# Fitting a minibinder to a bacterial NUDIX protein

A histidine stood on a helix of the target, a bacterial NUDIX domain-containing protein, beside a methionine and amid charged side chains. A 75-residue minibinder faced it with two helices. All structures and outcomes here came from computation, and none from experiment.

Target: MPHIHKLIDFVISVFIVHQDKVLLVHHKKYNKWLPIGGHIELDENPDQALMREIHEECGLKVKILADRPKIGHSGVVPLYTPSYMDIHQISKTHRHTAFVYFGVSKSDKAVLHEREHRELKWFTRRELSHKKYGLSKSIQFYCQKSLDVSKYSQKKTKW

Starting binder: SRLEARRAELERLLRRLRRIFYRLVDRLEAAEHDGDPAGAAIIERRIKIILAAMMAVKRELERVDEEEEREAARQ

The two are predicted to dock like this:
């Protein structure tokens, strides 16, 4: 993916859950399993990037599990509060600050974005630690948290 | 240069398409809130068209990037 800034770019990542499974995509470029996500472009805010990447990369309808205050006024646009944030190395000289979101979908009918992704898969809890998928410790942690939080939220929240 | 002008044109077009996309997403949310499934279906089809157009513009930008790299490598 092209860099927007020389040293640090800002991205979103979203872990989408359906029936106790979490969606990951296998990137052709990176040859690894990653969440839905991508760069926040210069002309968009994080929530706009979040919705755009979901539509582009999987086409699901997703409810974001996050608080969004209802206090907007002129020049102020409230945004979802991400569940986590991190910063991680992309190359020796470039890093990504990630806004990490959890979401739920009523459908598992995700559409593969064939230009960028080799495959998409709904992972069970058991599969997260399986060596053949090579998930990093941070990806495993976020996937596990998304499953825990979505299970609690689904019992409490009316759809 | 020719490549710089082409890049600027494509970037402007991509920004316009993204603005249309954001408006369509807002209208879809409103149609779903109001319980208008026929209206939502029309908007979803328009979203697919806009996404396809955005992806086509991104592919053209990639081609411009590749040509700039080839020209830089010849120097």
């Amino acid at each position: 993916m092209p860099h927007i800034h020389k040293l640090i770019d800002f991205v979103i990542s979203v872990f989408i859950v359906h029936q106790d499974k979490v969606l990951l995509v296998h990137h052709k470029k990176y040859n690894k399993w990653l969440p839905i996500g991508g760069h926040i472009e210069l002309d968009e805010n994080p929530d706009q990037a979040l919705m755009r990447e979901i539509h582009e990369e999987c086409g699901l309808k997703v409810k974001i599990l996050a608080d969004r205050p209802k206090i907007g006024h002129s020049g102020v646009v409230p945004l979802y509060t991400p569940s986590y944030m991190d910063i991680h190395q992309i190359s020796k000289t470039h890093r990504h600050t990630a806004f990490v979101y959890f979401g739920v979908s009523k459908s598992d009918k995700a559409v593969l974005h064939e230009r960028e992704h080799r495959e998409l898969k709904w992972f069970t809890r058991r599969e997260l630690s399986h060596k053949k998928y090579g998930l990093s410790k941070s990806i495993q942690f976020y996937c596990q948290k998304s499953l825990d939080v979505s299970k609690y939220s689904q019992k409490k929240t009316k759809w | 240069s020719r490549l710089e002008a082409r890049r600027a044109e494509l970037e402007r077009l991509l920004r316009r398409l993204r603005r249309i996309f954001y408006r369509l997403v807002d209208r879809l949310e409103a149609a779903e809130h109001d319980g208008d499934p026929a209206g939502a279906a029309i908007i979803e089809r328009r979203i697919k068209i806009i996404l396809a157009a955005m992806m086509a513009v991104k592919r053209e930008l990639e081609r411009v990037d590749e040509e700039e790299e080839r020209e830089a490598a010849r120097q």

Each mutant carried several swaps in the binder and was compared with the parent, the best design up to that point.

## Arg15 to Ala, Phe21 to Ile, Leu28 to Phe, Lys58 to Arg

With these swaps, predicted binding dropped. In the parent, Arg15 had rested against target Asp43, Phe21 against target Arg52 and His55, and Lys58 had formed a salt bridge with target Glu56. The mutant could not be placed reliably, leaving the cause open.

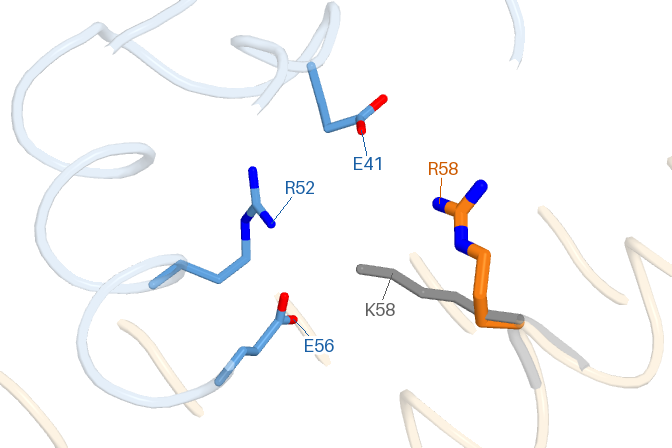
Lys58 to Arg, overlaid on the parent's pose near target Glu41, Arg52 and Glu56, with the old side chain gray, the new orange and the target blue. Only one of the repeated predictions is pictured each time, with dashes for its possible hydrogen bonds; a bond that most other predictions lack is treated as absent in the text.

## Arg15 to Glu, Tyr22 to Trp, Leu51 to Gln, Arg59 to Ala

This mutant was predicted to be a far weaker binder, and its position was uncertain. Glu15 may have been repelled by target Asp43, while polar Gln51 replaced a hydrophobic contact with target His55.

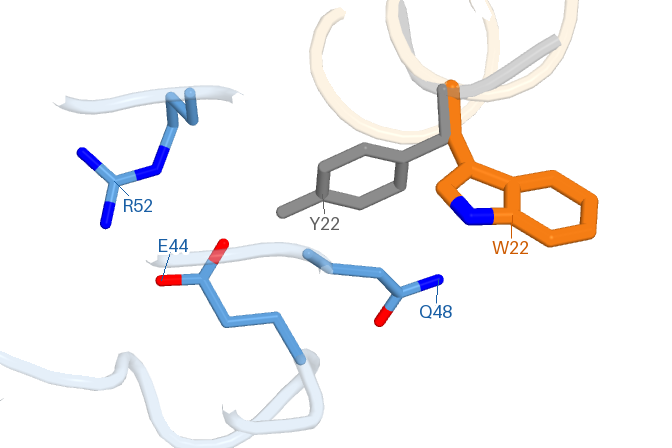
Tyr22 to Trp, overlaid on the parent's pose near target Glu44, Gln48 and Arg52.

## Val25 to Ile, Leu51 to Val

When the binder carried this pair, its predicted affinity rose, and the mutant became the parent. Ile25 grazed target Met51 as well as His55. Val51 kept leucine's contact with target His55 and added Glu56, while binder Phe21 gained target Met51. Enlarging one hydrophobic side chain and shortening another perhaps seated the helices better.

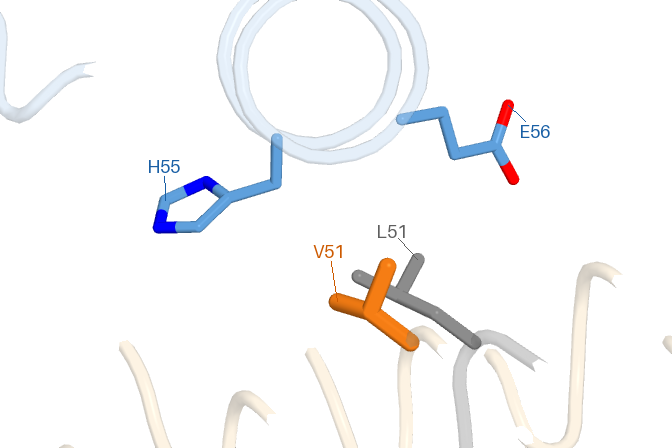
Leu51 to Val, with target His55 and Glu56.

## Arg15 to Asn, Arg18 to His, Val51 to Ser, Arg59 to Glu

Taken together, these swaps were predicted to bind far less tightly, with no dependable placement. Arg18 had bridged to target Asp43, which a short, mostly neutral histidine would struggle to do. Ser51 also removed hydrophobic surface beside target His55.

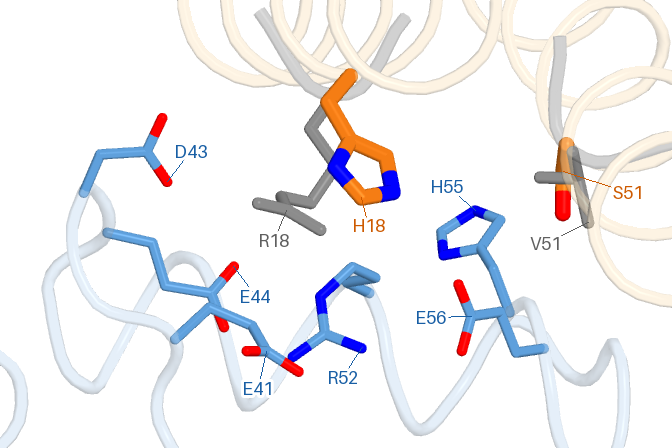
Arg18 to His and Val51 to Ser, with target Glu41, Asp43, Glu44, Arg52, His55 and Glu56.

## Tyr22 to Ala, Glu32 to Asp, Arg63 to Asp

Predicted affinity was greatly improved, and all three swaps were kept. Ala22 gave up tyrosine's hydrogen bond to target Glu44 but still met Gln48. Binder Arg18 now reached target Glu44, and Ile25 settled against target Met51, suggesting that the tyrosine had been in the way. Asp32 preserved a salt bridge to target Lys61, and Asp63 made no lasting contact.

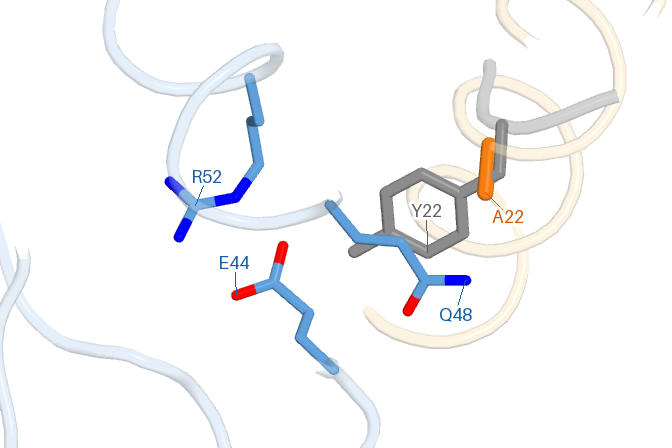
Tyr22 to Ala, with target Glu44, Gln48 and Arg52.

## Arg18 to Lys, Glu62 to Tyr

With both present, the modelled hold loosened. Lys18 formed salt bridges with target Glu41 and Asp43 but lacked arginine's packing against Glu41, Glu44 and Arg52. Tyr62 traded a salt bridge with target Arg115 for a glancing touch. Either loss could have mattered.

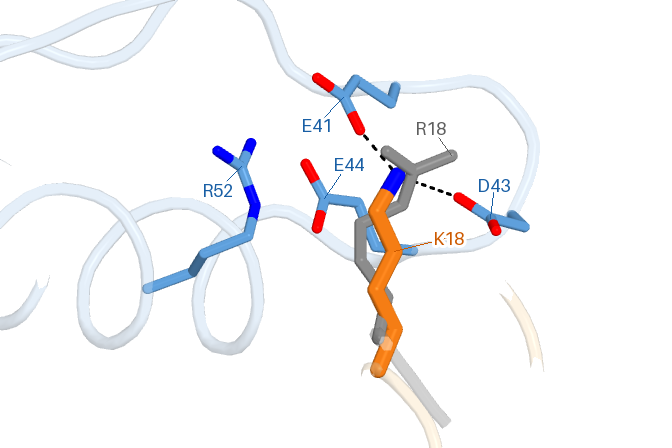
Arg18 to Lys, with target Glu41, Asp43, Glu44 and Arg52.

## Ile25 to Leu, Asp32 to Asn, Met55 to Pro, Asp63 to Arg

Computed binding dropped sharply, and no trustworthy complex emerged. Proline, lacking a backbone amide hydrogen, probably disturbed the second helix where Met55 had met target His113. Asn32 also removed a charge that had paired with target Lys61.

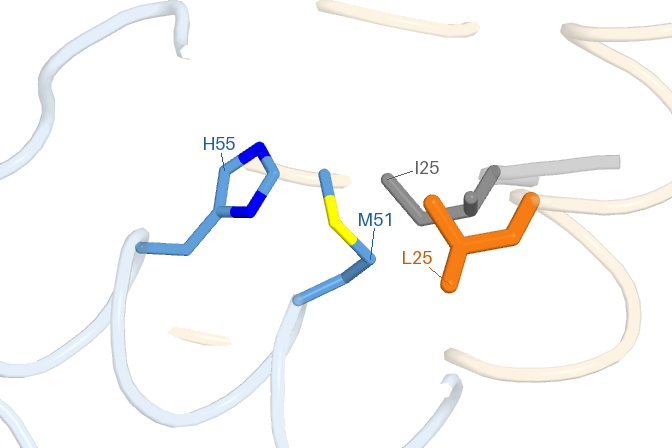
Ile25 to Leu, with target Met51 and His55.

## Ile49 to Val, Arg59 to His, Glu62 to Gln

This mutant was predicted to be about as strong as the parent, which was retained. His59 removed a positive charge beside target Arg115, Gln62 reduced a salt bridge with it to a hydrogen bond, and binder Asp63 gained a bridge to it. These effects may have cancelled. Position 49 stayed off the interface.

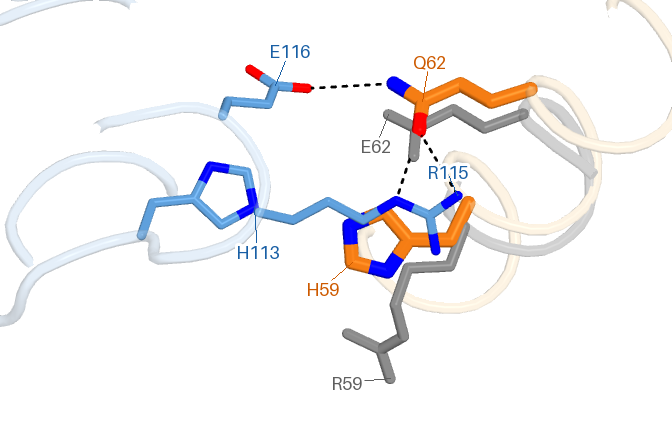
Glu62 to Gln and Arg59 to His, with target His113, Arg115 and Glu116.

## Arg15 to Lys, Ala22 to Glu, Glu62 to Tyr

When the binder carried these swaps, its expected affinity fell steeply. Glu22 put a negative charge near target Glu44, a likely repulsion. Lys15 only brushed target Asp43, and Tyr62 lay against target Arg115 without a salt bridge.

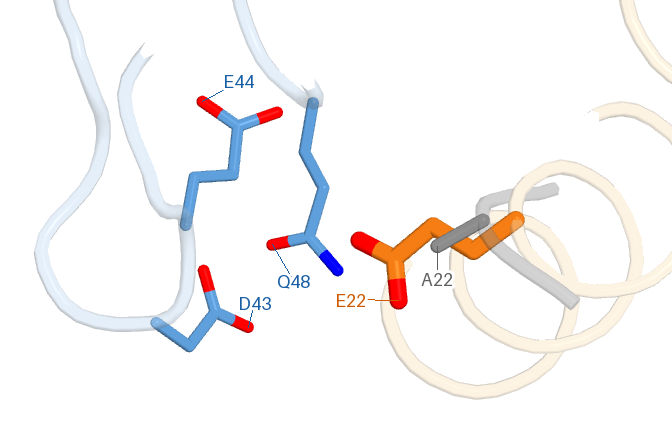
Ala22 to Glu, with target Asp43, Glu44 and Gln48.

## Leu28 to Asp, Met55 to Leu

Taken as a pair, these swaps were predicted to bind more tightly, and both went forward. Leu28 had made no consistent contact, whereas Asp28 joined binder Asp32 and Glu44 in pairing with target Lys61. Leu55 kept target His113 and added Glu56. Either gain could have helped.

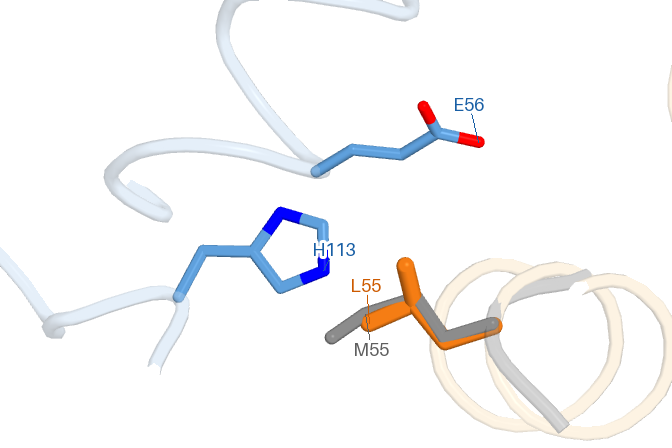
Met55 to Leu, with target Glu56 and His113.

## Glu11 to Val, Arg15 to His, Phe21 to Tyr, Glu44 to Leu

Predicted affinity was badly compromised, and the docking was unreliable. Phe21 had nestled among target Met51, Arg52 and His55, where an added hydroxyl might fit poorly. Leu44 also removed a salt-bridge partner of target Lys61.

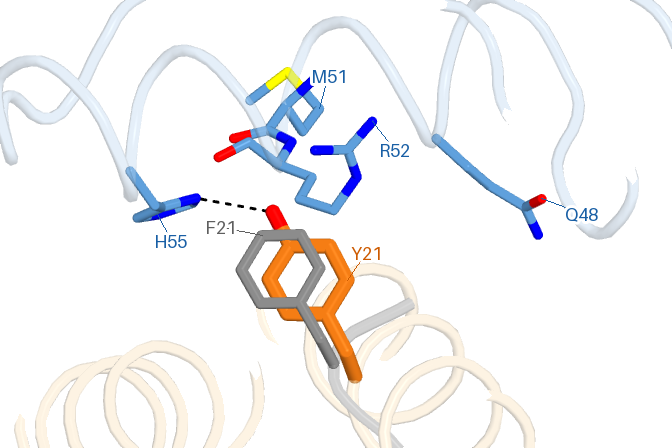
Phe21 to Tyr, with target Gln48, Met51, Arg52 and His55.

## Arg18 to Ala, Ile25 to Ala, Asp28 to Tyr, Val51 to Ile

With these present, the computed hold loosened greatly. The parent's contacts from all four positions were at stake, including salt bridges to target Asp43 and Lys61. Without a credible placement, the losses could not be separated.

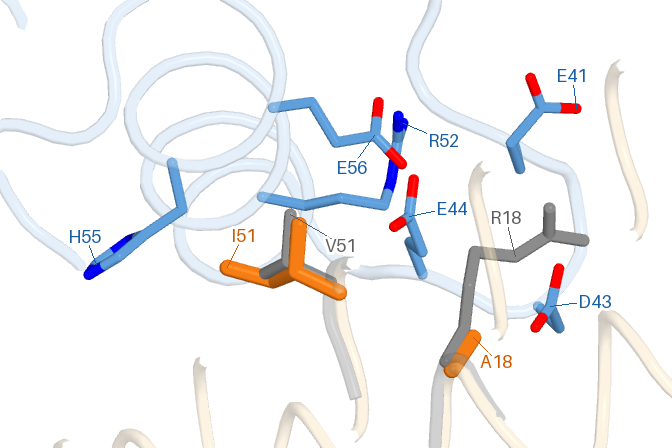
Arg18 to Ala and Val51 to Ile, overlaid on the parent's pose near target Glu41, Asp43, Glu44, Arg52, His55 and Glu56.

## Arg18 to Gln, Glu44 to Phe, Arg59 to Glu, Glu62 to Asp

Modelled binding dropped a long way. Glu59 and Asp62 both bridged to target Arg115, and Phe44 exchanged its salt bridge for packing against target His55, Leu60 and Lys61. However, Gln18 kept none of arginine's contacts, and binder Arg15 lost target Asp43. Releasing that acidic loop probably outweighed the gains.

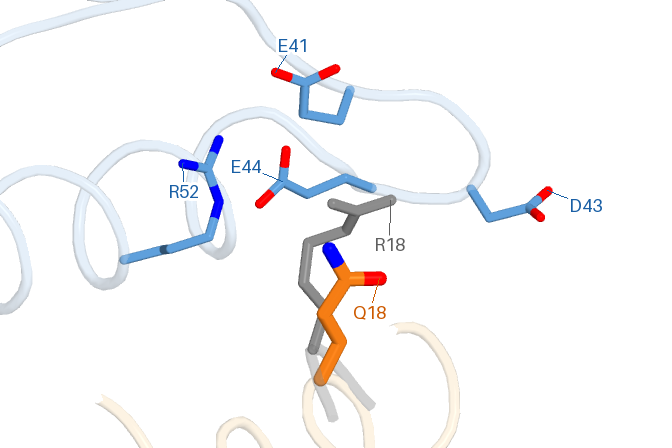
Arg18 to Gln, with target Glu41, Asp43, Glu44 and Arg52.

## Phe21 to Met, Asp28 to Ser, Arg59 to His

This mutant was the weaker binder in the prediction. Met21 kept target His55 but lost Met51 and Arg52, which the broad ring had covered. Ser28 gave up the salt bridge to target Lys61. A hydrogen bond from His59 to target Arg115 apparently did not compensate.

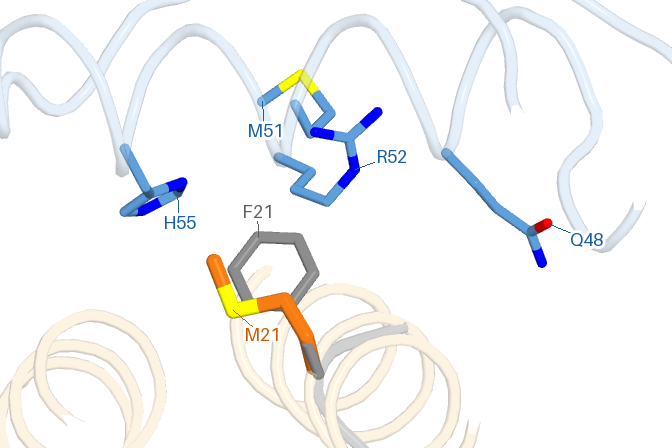
Phe21 to Met, with target Gln48, Met51, Arg52 and His55.

## Glu11 to Gln, Leu14 to Ala, His33 to Glu, Arg59 to Asp

When the binder carried these four, predicted affinity rose, and the mutant became the parent. Only position 59 touched the target, making it the likeliest contributor. Asp59 removed a like charge beside target Arg115 and made a hydrogen bond to target His113 and a backbone hydrogen bond with Arg115. Binder Lys58 and Asp63 gained salt bridges to target Glu116 and Arg115, respectively.

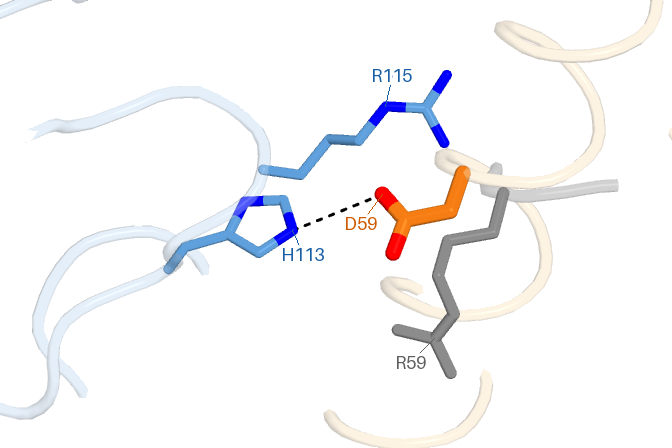
Arg59 to Asp, with target His113 and Arg115.

## Ile25 to Tyr, Met54 to Glu

Taken together, these swaps were expected to bind less tightly, so the parent stood. Tyr25 still met target Met51. Glu54 still lay against target Arg52, but formed no salt bridge and sat near target Glu56, a probable repulsion. Binder Glu62 also lost its bridge to target Arg115.

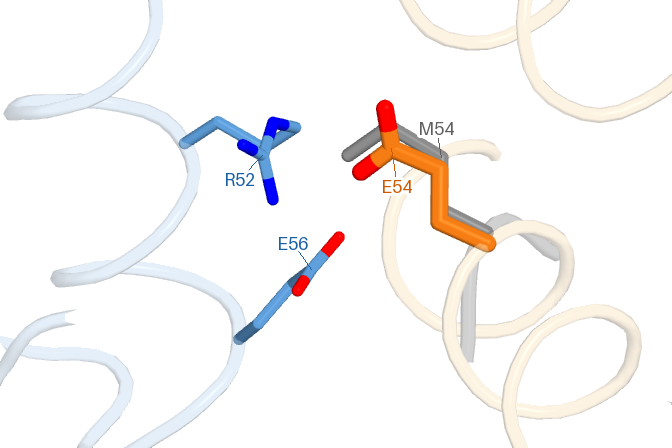
Met54 to Glu, with target Arg52 and Glu56.

## The resulting design

The best design was the mutant that introduced Asp59. It was predicted to bind far better than the start, with a confidently modelled interface. It carried Gln11, Ala14, Ala22, Ile25, Asp28, Asp32, Glu33, Val51, Leu55, Asp59 and Asp63.

Final binder: SRLEARRAELQRLARRLRRIFARLIDRDEAADEDGDPAGAAIIERRIKIIVAAMLAVKDELEDVDEEEEREAARQ

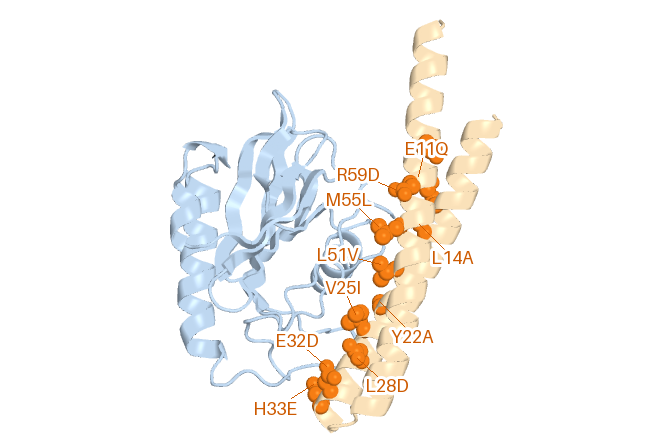
The final complex, with the target pale blue, the binder pale orange and side chains that differ from the start as orange spheres.

## What the predictions favored

No swap was tested singly, so these preferences remain inferences. Over the target's helix, the predictions favored a hydrophobic center: binder Phe21 across target Met51, Arg52 and His55, supported by Ile25, Ile47, Val51, Met54 and Leu55, with a small Ala22 beside target Gln48.

Around that center, they favored complementary charge. Binder Arg15 and Arg18 faced the acidic loop around target Asp43, and Lys58 paired with target Glu56 and Glu116. Binder Asp28, Asp32 and Glu44 surrounded target Lys61, Glu29 met target Arg68, and Asp59, Glu62, Asp63 and Glu66 gathered at target Arg115.

Every mutant that replaced Arg15, Arg18 or Phe21 fared worse, even with lysine standing in for arginine, and an acid at 59 did not rescue those lacking Arg18. The predictions also argued against bulk or negative charge at 22, polar residues at 51, an acid at 54, proline at 55 and tyrosine at 62.